# Substitutions in a minibinder against glutamine--fructose-6-phosphate transaminase

A tyrosine on a strand of the target offers a binder two holds: a backbone to pair with and a ring to pack against. The target is glutamine--fructose-6-phosphate transaminase (isomerizing) from Gammaproteobacteria, possibly a single domain of it, and the binder has 82 residues. All structures and effects below are model-based predictions, untested by experiment.

Target sequence: MVFRGLLDNPFEVREGLLESGYPYLQTDGSLVYNSINRYLSIEGIEPLEAIKIALPRLNGRFAIMALVAQGNLLIAARRGCELALSLHEEGYYFSSEAQVLSTFSKNVIQLEEGTPAVLRFVKP

Starting binder: MRKTYKVKDEDGDFVVESDDIPEEEREEYASEALELLKAAKKHDPNAKAKLILEKNKDGDIVLHLMIIKPPGFLPEYEIYAN

Backbone model:
Amino acid sequence: MVFRGLLDNPFEVREGLLESGYPYLQTDGSLVYNSINRYLSIEGIEPLEAIKIALPRLNGRFAIMALVAQGNLLIAARRGCELALSLHEEGYYFSSEAQVLSTFSKNVIQLEEGTPAVLRFVKP
Amino acid sequence: MRKTYKVKDEDGDFVVESDDIPEEEREEYASEALELLKAAKKHDPNAKAKLILEKNKDGDIVLHLMIIKPPGFLPEYEIYAN
């Protein structure tokens, strides 16, 4: 997990995770990660549905890039901070400043607040 | 000016380029990015990564992370758009 920023509501987020059986989590990054993963664990849920439920409960200024669902999904999400990504034949690029990515690729996706990117790894 | 730092993970699979930022912050971001590379290697053991840390004109740290994979592996992705 790569996390940058701060939660404004860490106590509320932690309380919800404790009620769901998660251990006491000390860092804002772990709170954000596990809040998303909590909803991804709901049986039959679509990944985008789970993240759409989780993100509005996370207040603050942050950007996160993480592997979830046992490493099968790469997510990128943000609130109050910029986050952009670019998918390239040689790999995938993430930046906290979208203009910098445009010097590397013409295929830049600037994430909007509350609109995560979800990547599934598949074999060609 | 930007300096290159090689992370001792194996055959140079992870490289950090950084502007003049505090070493503690650079090491923290590098450790986080290395964790992501290790997780990505579960899907692609030949994956490599490059982390670039630069200061913008306002003095803020701008983070760029590249996960580099061999040809023939294509991610499928969904972007939730409103």

That tyrosine is the target's Tyr92. Initially, the binder's fourth strand pairs with the target's backbone at Tyr92, Phe94 and Ser96, and its fifth strand pairs at Val118. Its first helix lies across the target's Val2, Arg4 and Leu67. Each mutant is made from, and compared with, the best design so far.

Mutant 1: p.Glu32Lys/p.Lys69Ser; predicted classification: affinity-reducing. Beforehand, the binder's Glu32 rests on the target's Val2, while its Lys69 pairs with the backbone of the target's Glu90 and lies against Gly91 and Tyr92. The mutant cannot be placed reliably on the target, so neither the charge reversal nor the shorter side chain can be singled out. The starting design is retained.

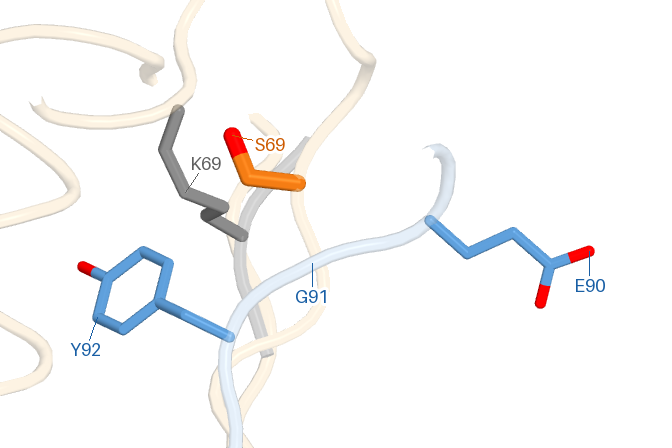
Close-up of p.Lys69Ser with target Glu90, Gly91 and Tyr92, showing the old side chain in gray, the new in orange and target residues in blue. Here and below, any dashes link polar atoms that lie close in one sampled model; the text follows the consensus of the predictions, so the two can differ.

Mutant 2. In the binder, p.Glu32Gln/p.Ala40Ile produces much tighter predicted binding. Gln32 keeps the contact with the target's Val2 and adds a hydrogen bond to the Phe3 backbone, plausibly because an amide can donate where a carboxylate cannot. Ile40 only grazes the target's Leu67, Leu74 and Phe121, and the binder's Asn56 gains a hydrogen bond to the target's Glu97. Both substitutions are carried forward, their separate contributions unknown.

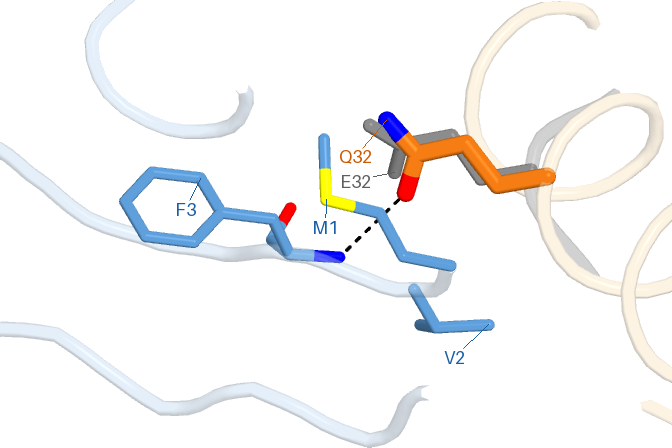
Close-up of p.Glu32Gln with target Met1, Val2 and Phe3.

Mutant 3. Carrying p.Met66Pro/p.Glu78Phe, the binder is predicted to bind worse than the best design so far. Pro66 retains methionine's contact with the target's Tyr93 but not with Phe104. Position 78 gives up the target's Leu48, the Arg120 salt bridge and backbone pairing with Val118. Its new ring lies against Leu85, Leu87, Ile109 and Ala117, suggesting a displaced fifth strand. The pair is dropped.

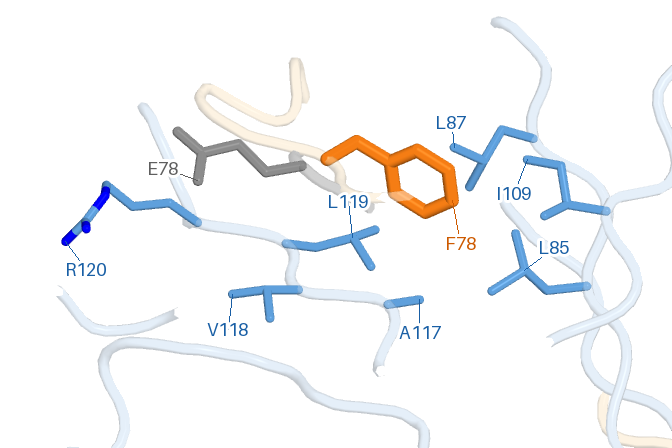
Close-up of p.Glu78Phe with target Leu85, Leu87, Ile109 and Ala117 through Arg120.

Mutant 4: p.Lys8Pro/p.Met66Pro/p.Glu78Phe; predicted classification: affinity-reducing. The binder's loop position 8 has no lasting target contact with either side chain. Phe78 now preserves pairing with the target's Val118 and rests on Arg120, though without a salt bridge. Pro66 again misses the target's Phe104, and the hydrogen bond to Glu97 disappears. An intact Val118 pairing does not rescue the combination, which is discarded.

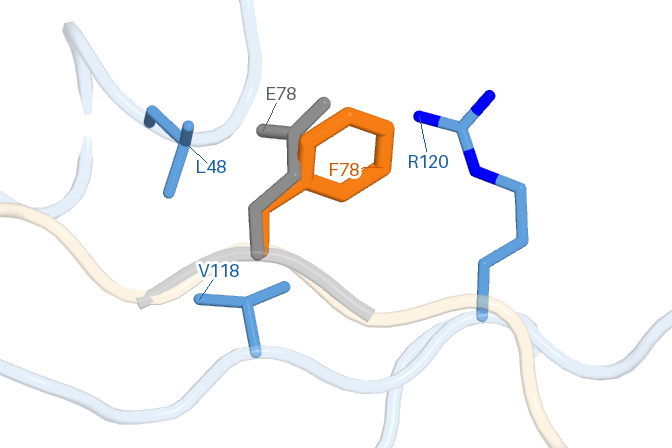
Close-up of p.Glu78Phe with target Leu48, Val118 and Arg120.

Mutant 5. Relative to the best design so far, p.Glu54Gln/p.Leu74Lys produces roughly equivalent predicted binding. The binder's position 54, on the third strand, goes from brushing the target's Val100 to no persistent contact. Lys74 turns a marginal loop contact into a salt bridge with the target's Glu89. Hydrogen bonds appear to the target's Tyr92 and Arg120, while the one to Glu97 is lost. These changes may offset one another, and neither substitution is kept.

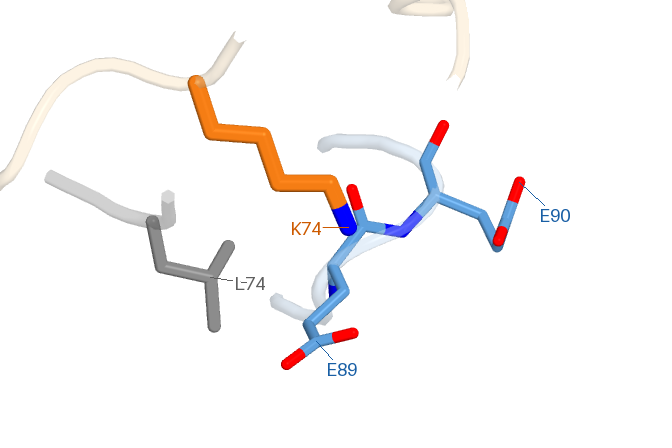
Close-up of p.Leu74Lys with target Glu89 and Glu90, the old binder superimposed on the new pose.

Mutant 6. With p.Met66Pro alone, the binder is expected to bind worse. Pro66 touches the target's Tyr93 but falls short of Phe104. The binder's Ile67 gains contact with the target's Phe94, but the hydrogen bond to Glu97 goes. In this background, losing methionine's reach appears costly and could account for mutants 3 and 4 as well. Met66 stays.

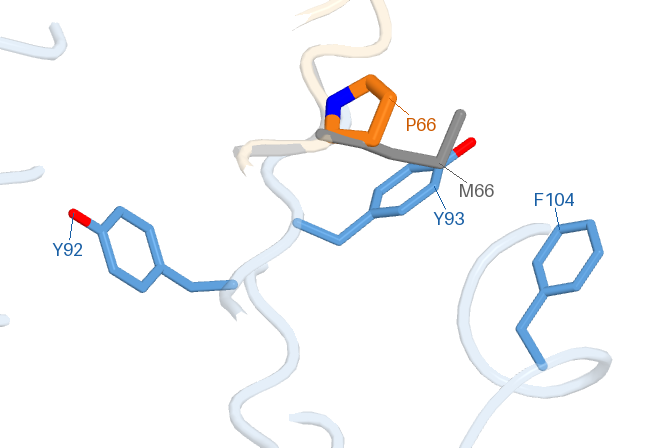
Close-up of p.Met66Pro with target Tyr92, Tyr93 and Phe104.

Mutant 7: p.Leu65Ile/p.Glu76Asp/p.Glu78Ala; predicted classification: affinity-reducing. Ile65 remains paired with the target's Phe94 and adds contacts with Val2 and Met65. On the fifth strand, Asp76 loses backbone pairing with the target's Arg120, and Ala78 merely grazes Val118, without the former salt bridge or Leu48 contact. Loosening of this strand probably outweighs the added packing. All three are dropped.

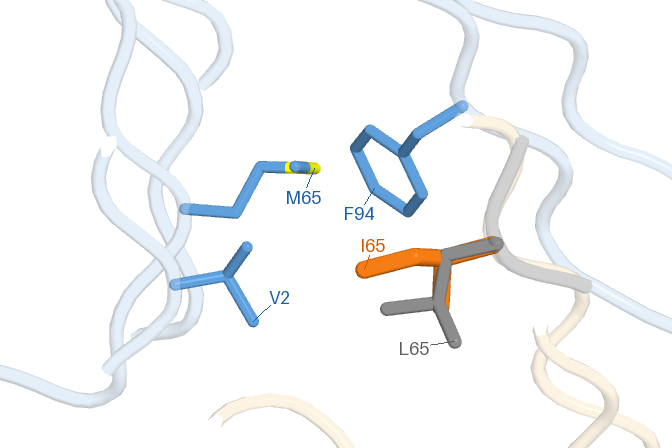
Close-up of p.Leu65Ile with target Val2, Met65 and Phe94.

Mutant 8. In the binder, p.Tyr29Glu/p.His43Tyr/p.Glu78Val produces looser predicted binding. On the helix, Glu29 adds a salt bridge to the existing contact with the target's Arg4. Tyr43 spreads over the target's Gly71, Asn72, Phe121 and Lys123 but forfeits histidine's hydrogen bond to the Gly71 backbone. Val78 keeps only the backbone pairing with the target's Val118, and the binder's Glu54 approaches the like-charged target Glu97. The cause is not isolated, and the set is rejected.

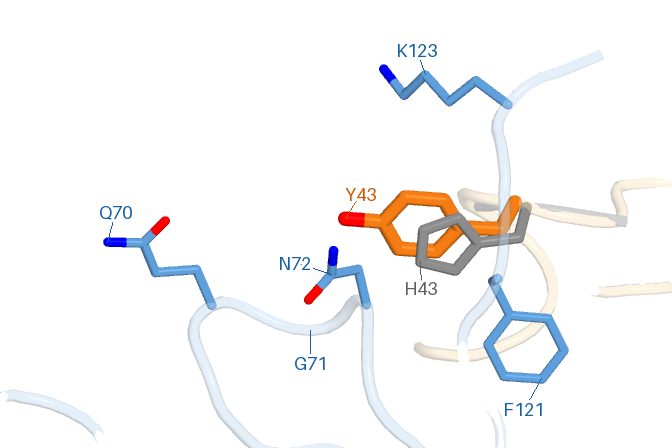
Close-up of p.His43Tyr with target Gly71, Asn72, Phe121 and Lys123.

Mutant 9. Carrying p.Leu36His/p.Ala81Leu, the binder is predicted to bind worse. The binder's Leu36 covers the target's Val2, Ala66 and Leu67, whereas His36 touches Met65 and hydrogen-bonds to Tyr92. Near the binder's C-terminus, Leu81 trades a glancing contact with the target's Thr115 for packing against Ala117. A polar ring may suit the helix's nonpolar patch poorly, although it is not tested alone. Neither substitution is kept.

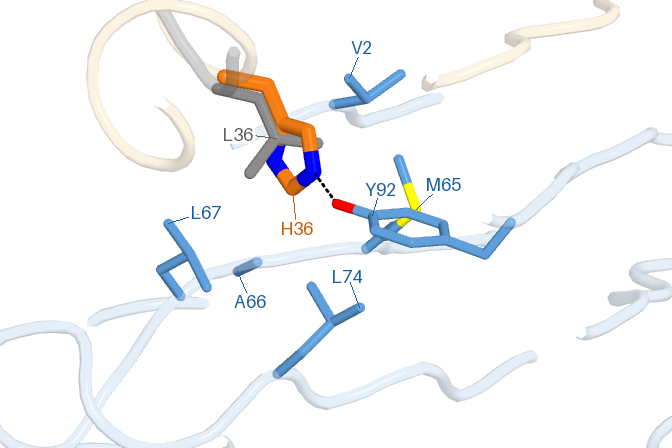
Close-up of p.Leu36His with target Val2, Met65, Ala66, Leu67 and Tyr92.

Mutant 10: p.Lys38Arg; predicted classification: affinity-neutral. Neither side chain at this helix position engages the target consistently, and the charge is conserved. A new contact between the binder's Leu65 and the target's Met65 makes no evident difference. Lys38 stays.

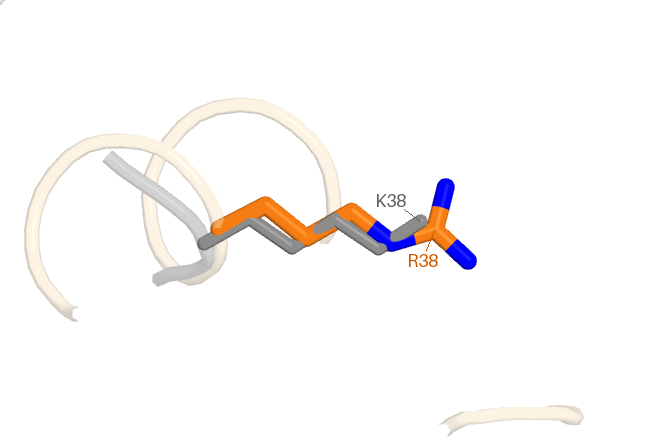
Close-up of p.Lys38Arg, with no target residue near enough to draw.

Mutant 11. Compared with the best design so far, p.Tyr29Glu/p.Leu65Asp/p.Tyr77Phe produces much looser predicted binding. The original residues contact the target's Arg4, the Phe94 backbone, and Leu87 and Leu119, respectively, but the mutant has no dependable bound structure. Asp65 is the likeliest cause, since it would put a charge in the paired strand near nonpolar target residues, though this remains an inference. The set is discarded.

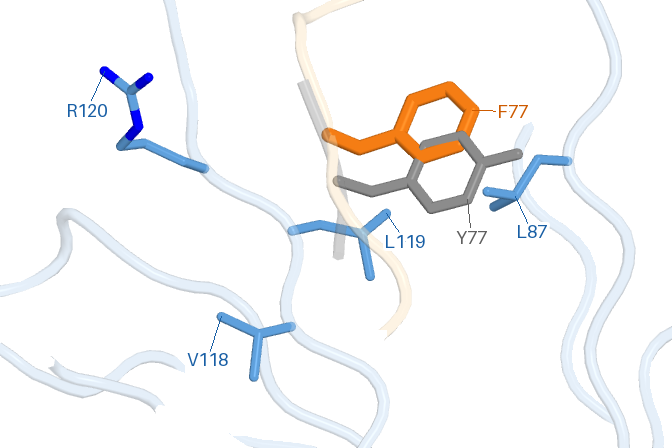
Close-up of p.Tyr77Phe with target Leu87, Val118, Leu119 and Arg120.

Mutant 12. Carrying p.Pro70Ser/p.Tyr80Ile, the binder is predicted to bind better. Ser70 loses proline's faint contact with the target's Glu89, while the neighbouring binder Lys69 gains packing against Glu89 and Gly91. Ile80 sits on the target's nonpolar Leu48 and Val118, giving up tyrosine's wider footprint and the hydrogen bonds to Lys52 and Pro116. The contacts do not clearly explain the gain. Both substitutions are carried forward.

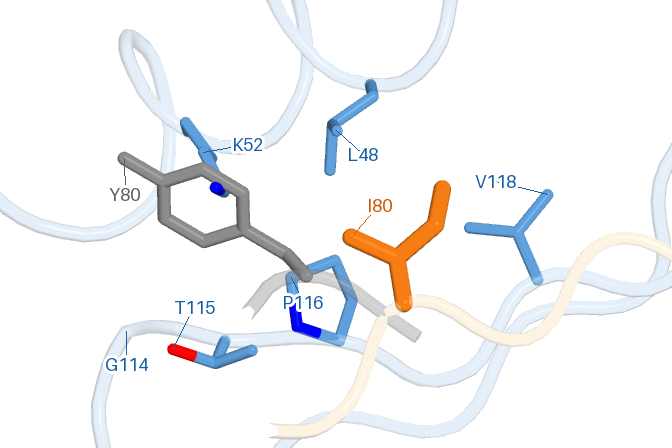
Close-up of p.Tyr80Ile with target Leu48, Lys52, Pro116 and Val118.

Mutant 13: p.Met66Pro/p.Lys69Phe/p.Glu78Phe; predicted classification: affinity-enhancing. Phe69 keeps backbone pairing with the target's Glu90 and contact with Tyr92, but loses a hydrogen bond to Glu89. Phe78 stays paired with the target's Val118 and replaces the salt bridge with packing against Leu48, Val118 and Arg120. The binder's Met66 already lacks contact with the target's Phe104 here, so proline may cost less than before. Because the background also differs from that of mutant 3, Phe69 cannot take sole credit. All three are carried forward.

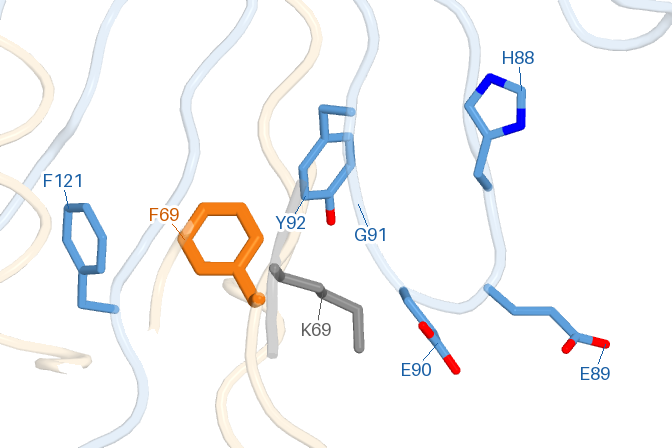
Close-up of p.Lys69Phe with target Glu89, Glu90, Gly91 and Tyr92.

Mutant 14. In the binder, p.Leu36Phe produces about equivalent predicted binding. The ring keeps leucine's contacts with the target's Val2, Met65 and Leu67 and adds Ala66 and Leu74. Losses elsewhere include the hydrogen bond from the binder's Glu35 to the target's Met1 backbone. The patch appears to accept either nonpolar residue without rewarding extra bulk. Leu36 stays.

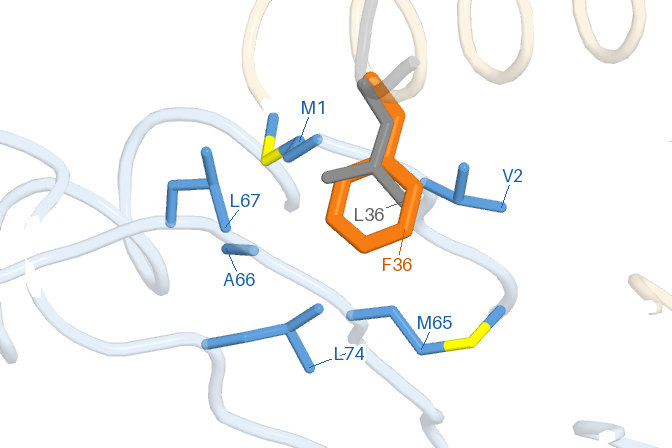
Close-up of p.Leu36Phe with target Val2, Met65, Ala66, Leu67 and Leu74.

Mutant 15. With p.Pro75Gly, the binder is expected to bind far worse. In the loop before the fifth strand, the binder's Pro75 packs against the target's Tyr92, Leu119 and Phe121, and its backbone hydrogen-bonds to Tyr92. Gly75 loses all of these and only brushes the target's Val122, while both neighbouring binder positions 74 and 77 lose packing. Proline probably both fills this hydrophobic site and stiffens the loop. It is retained.

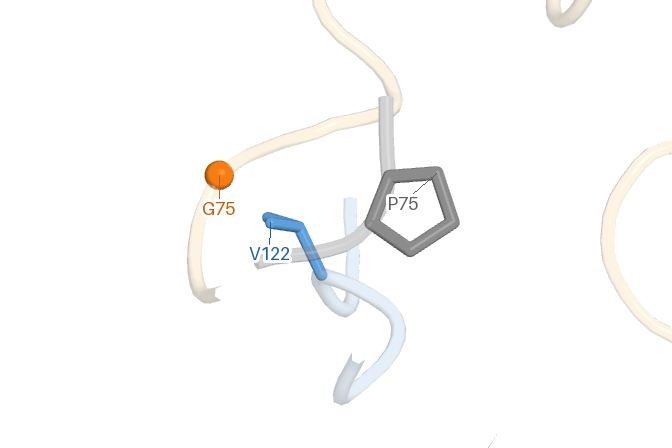
Close-up of p.Pro75Gly with target Val122, the old binder superimposed on the new pose.

Mutant 16: p.Tyr29Glu; predicted classification: affinity-enhancing. The binder's Tyr29 by now only skims the target's Phe3 and Arg4. Glu29 lies along Arg4 and forms a salt bridge with it, and the binder's Leu63 also reaches that arginine. Charge pairing plausibly outweighs the packing lost at the binder's Tyr77, and suggests that the accompanying substitutions were the liabilities in mutants 8 and 11. Glu29 is carried forward.

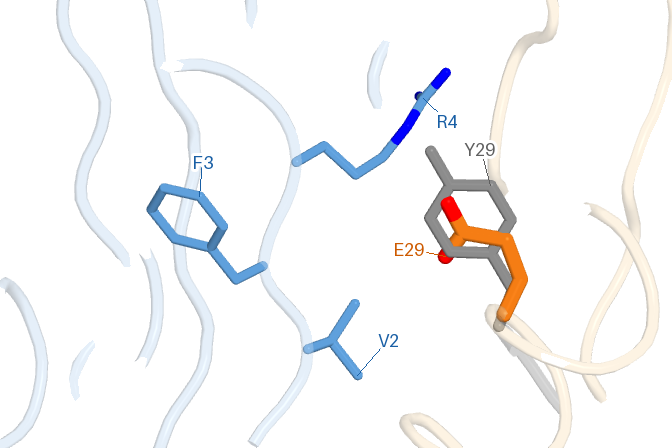
Close-up of p.Tyr29Glu with target Val2, Phe3 and Arg4.

Mutant 17. In the binder, p.Asn56Arg/p.Ile68Asn/p.Tyr77Leu produces tighter predicted binding. On the third strand, Arg56 converts a marginal contact with the target's Glu97 into a salt bridge. Asn68, like isoleucine, stays at the fringe of the target's Glu90 and Gly91. Leu77 remains against the target's Tyr92 and exchanges Leu87 and Ile109 for Leu85 and Leu119, while the binder's Phe69 and Pro75 lose some packing. The salt bridge and the aliphatic fit may both contribute, and all three are carried forward.

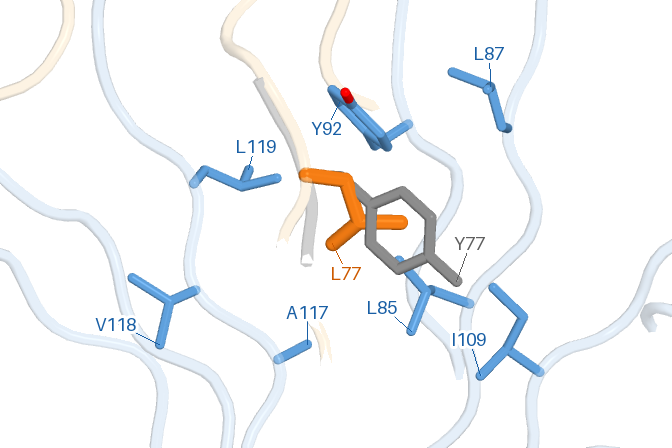
Close-up of p.Tyr77Leu with target Leu85, Leu87, Tyr92, Ile109 and Leu119.

Mutant 18. Carrying p.Glu28Gln, the binder is predicted to bind much like the best design so far. This helix position has no sustained target contact with or without its charge, which fits the lack of effect. Glu28 stays.

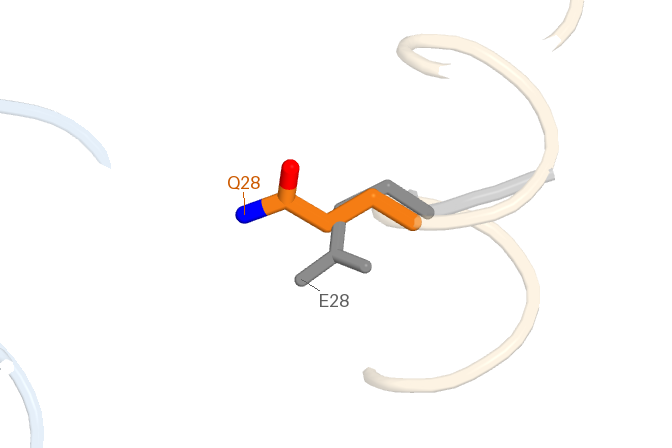
Close-up of p.Glu28Gln, with no target residue near enough to draw.

Mutant 17 is the best design overall, with a confidently modelled interface and far stronger predicted binding than the starting binder.

Final binder: MRKTYKVKDEDGDFVVESDDIPEEEREEEASQALELLKAIKKHDPNAKAKLILEKRKDGDIVLHLPINFSPGFLPELFIIAN

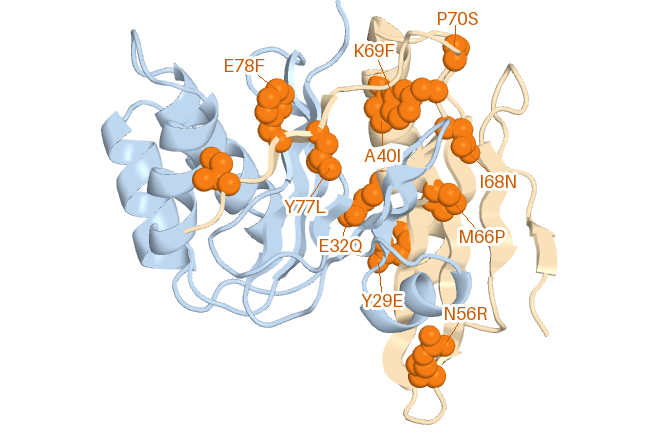
The whole final complex, with the target pale blue, the binder pale orange and side chains that differ from the start as orange spheres.

The predictions favor a binder that pairs its backbone with two stretches of this target: positions 63, 65, 67 and 69 with the target's Ser96, Phe94, Tyr92 and Glu90, and positions 76 and 78 with its Arg120 and Val118. Pro75, against the target's Leu119 and Phe121, has the clearest individual support. Favored designs surround it with nonpolar Phe69, Leu77, Phe78, Ile79 and Ile80, and place leucine or phenylalanine at 36 over the target's Val2 and Met65.

Among polar contacts, the predictions favor an acid at binder position 29 facing the target's Arg4. With support only from combinations, they also favor an amide at 32 for the target's Phe3 backbone and a base at 56 for its Glu97. The binder's His43 supplies a hydrogen bond to the target's Gly71.

Glycine at binder position 75 is best avoided. Aspartate at 65, histidine at 36, lysine at 32 and small residues at 78 are suspect, though each appears only alongside other substitutions. Proline at 66 depends on its background, and conservative changes at the noncontacting positions 28 and 38 offer no predicted gain.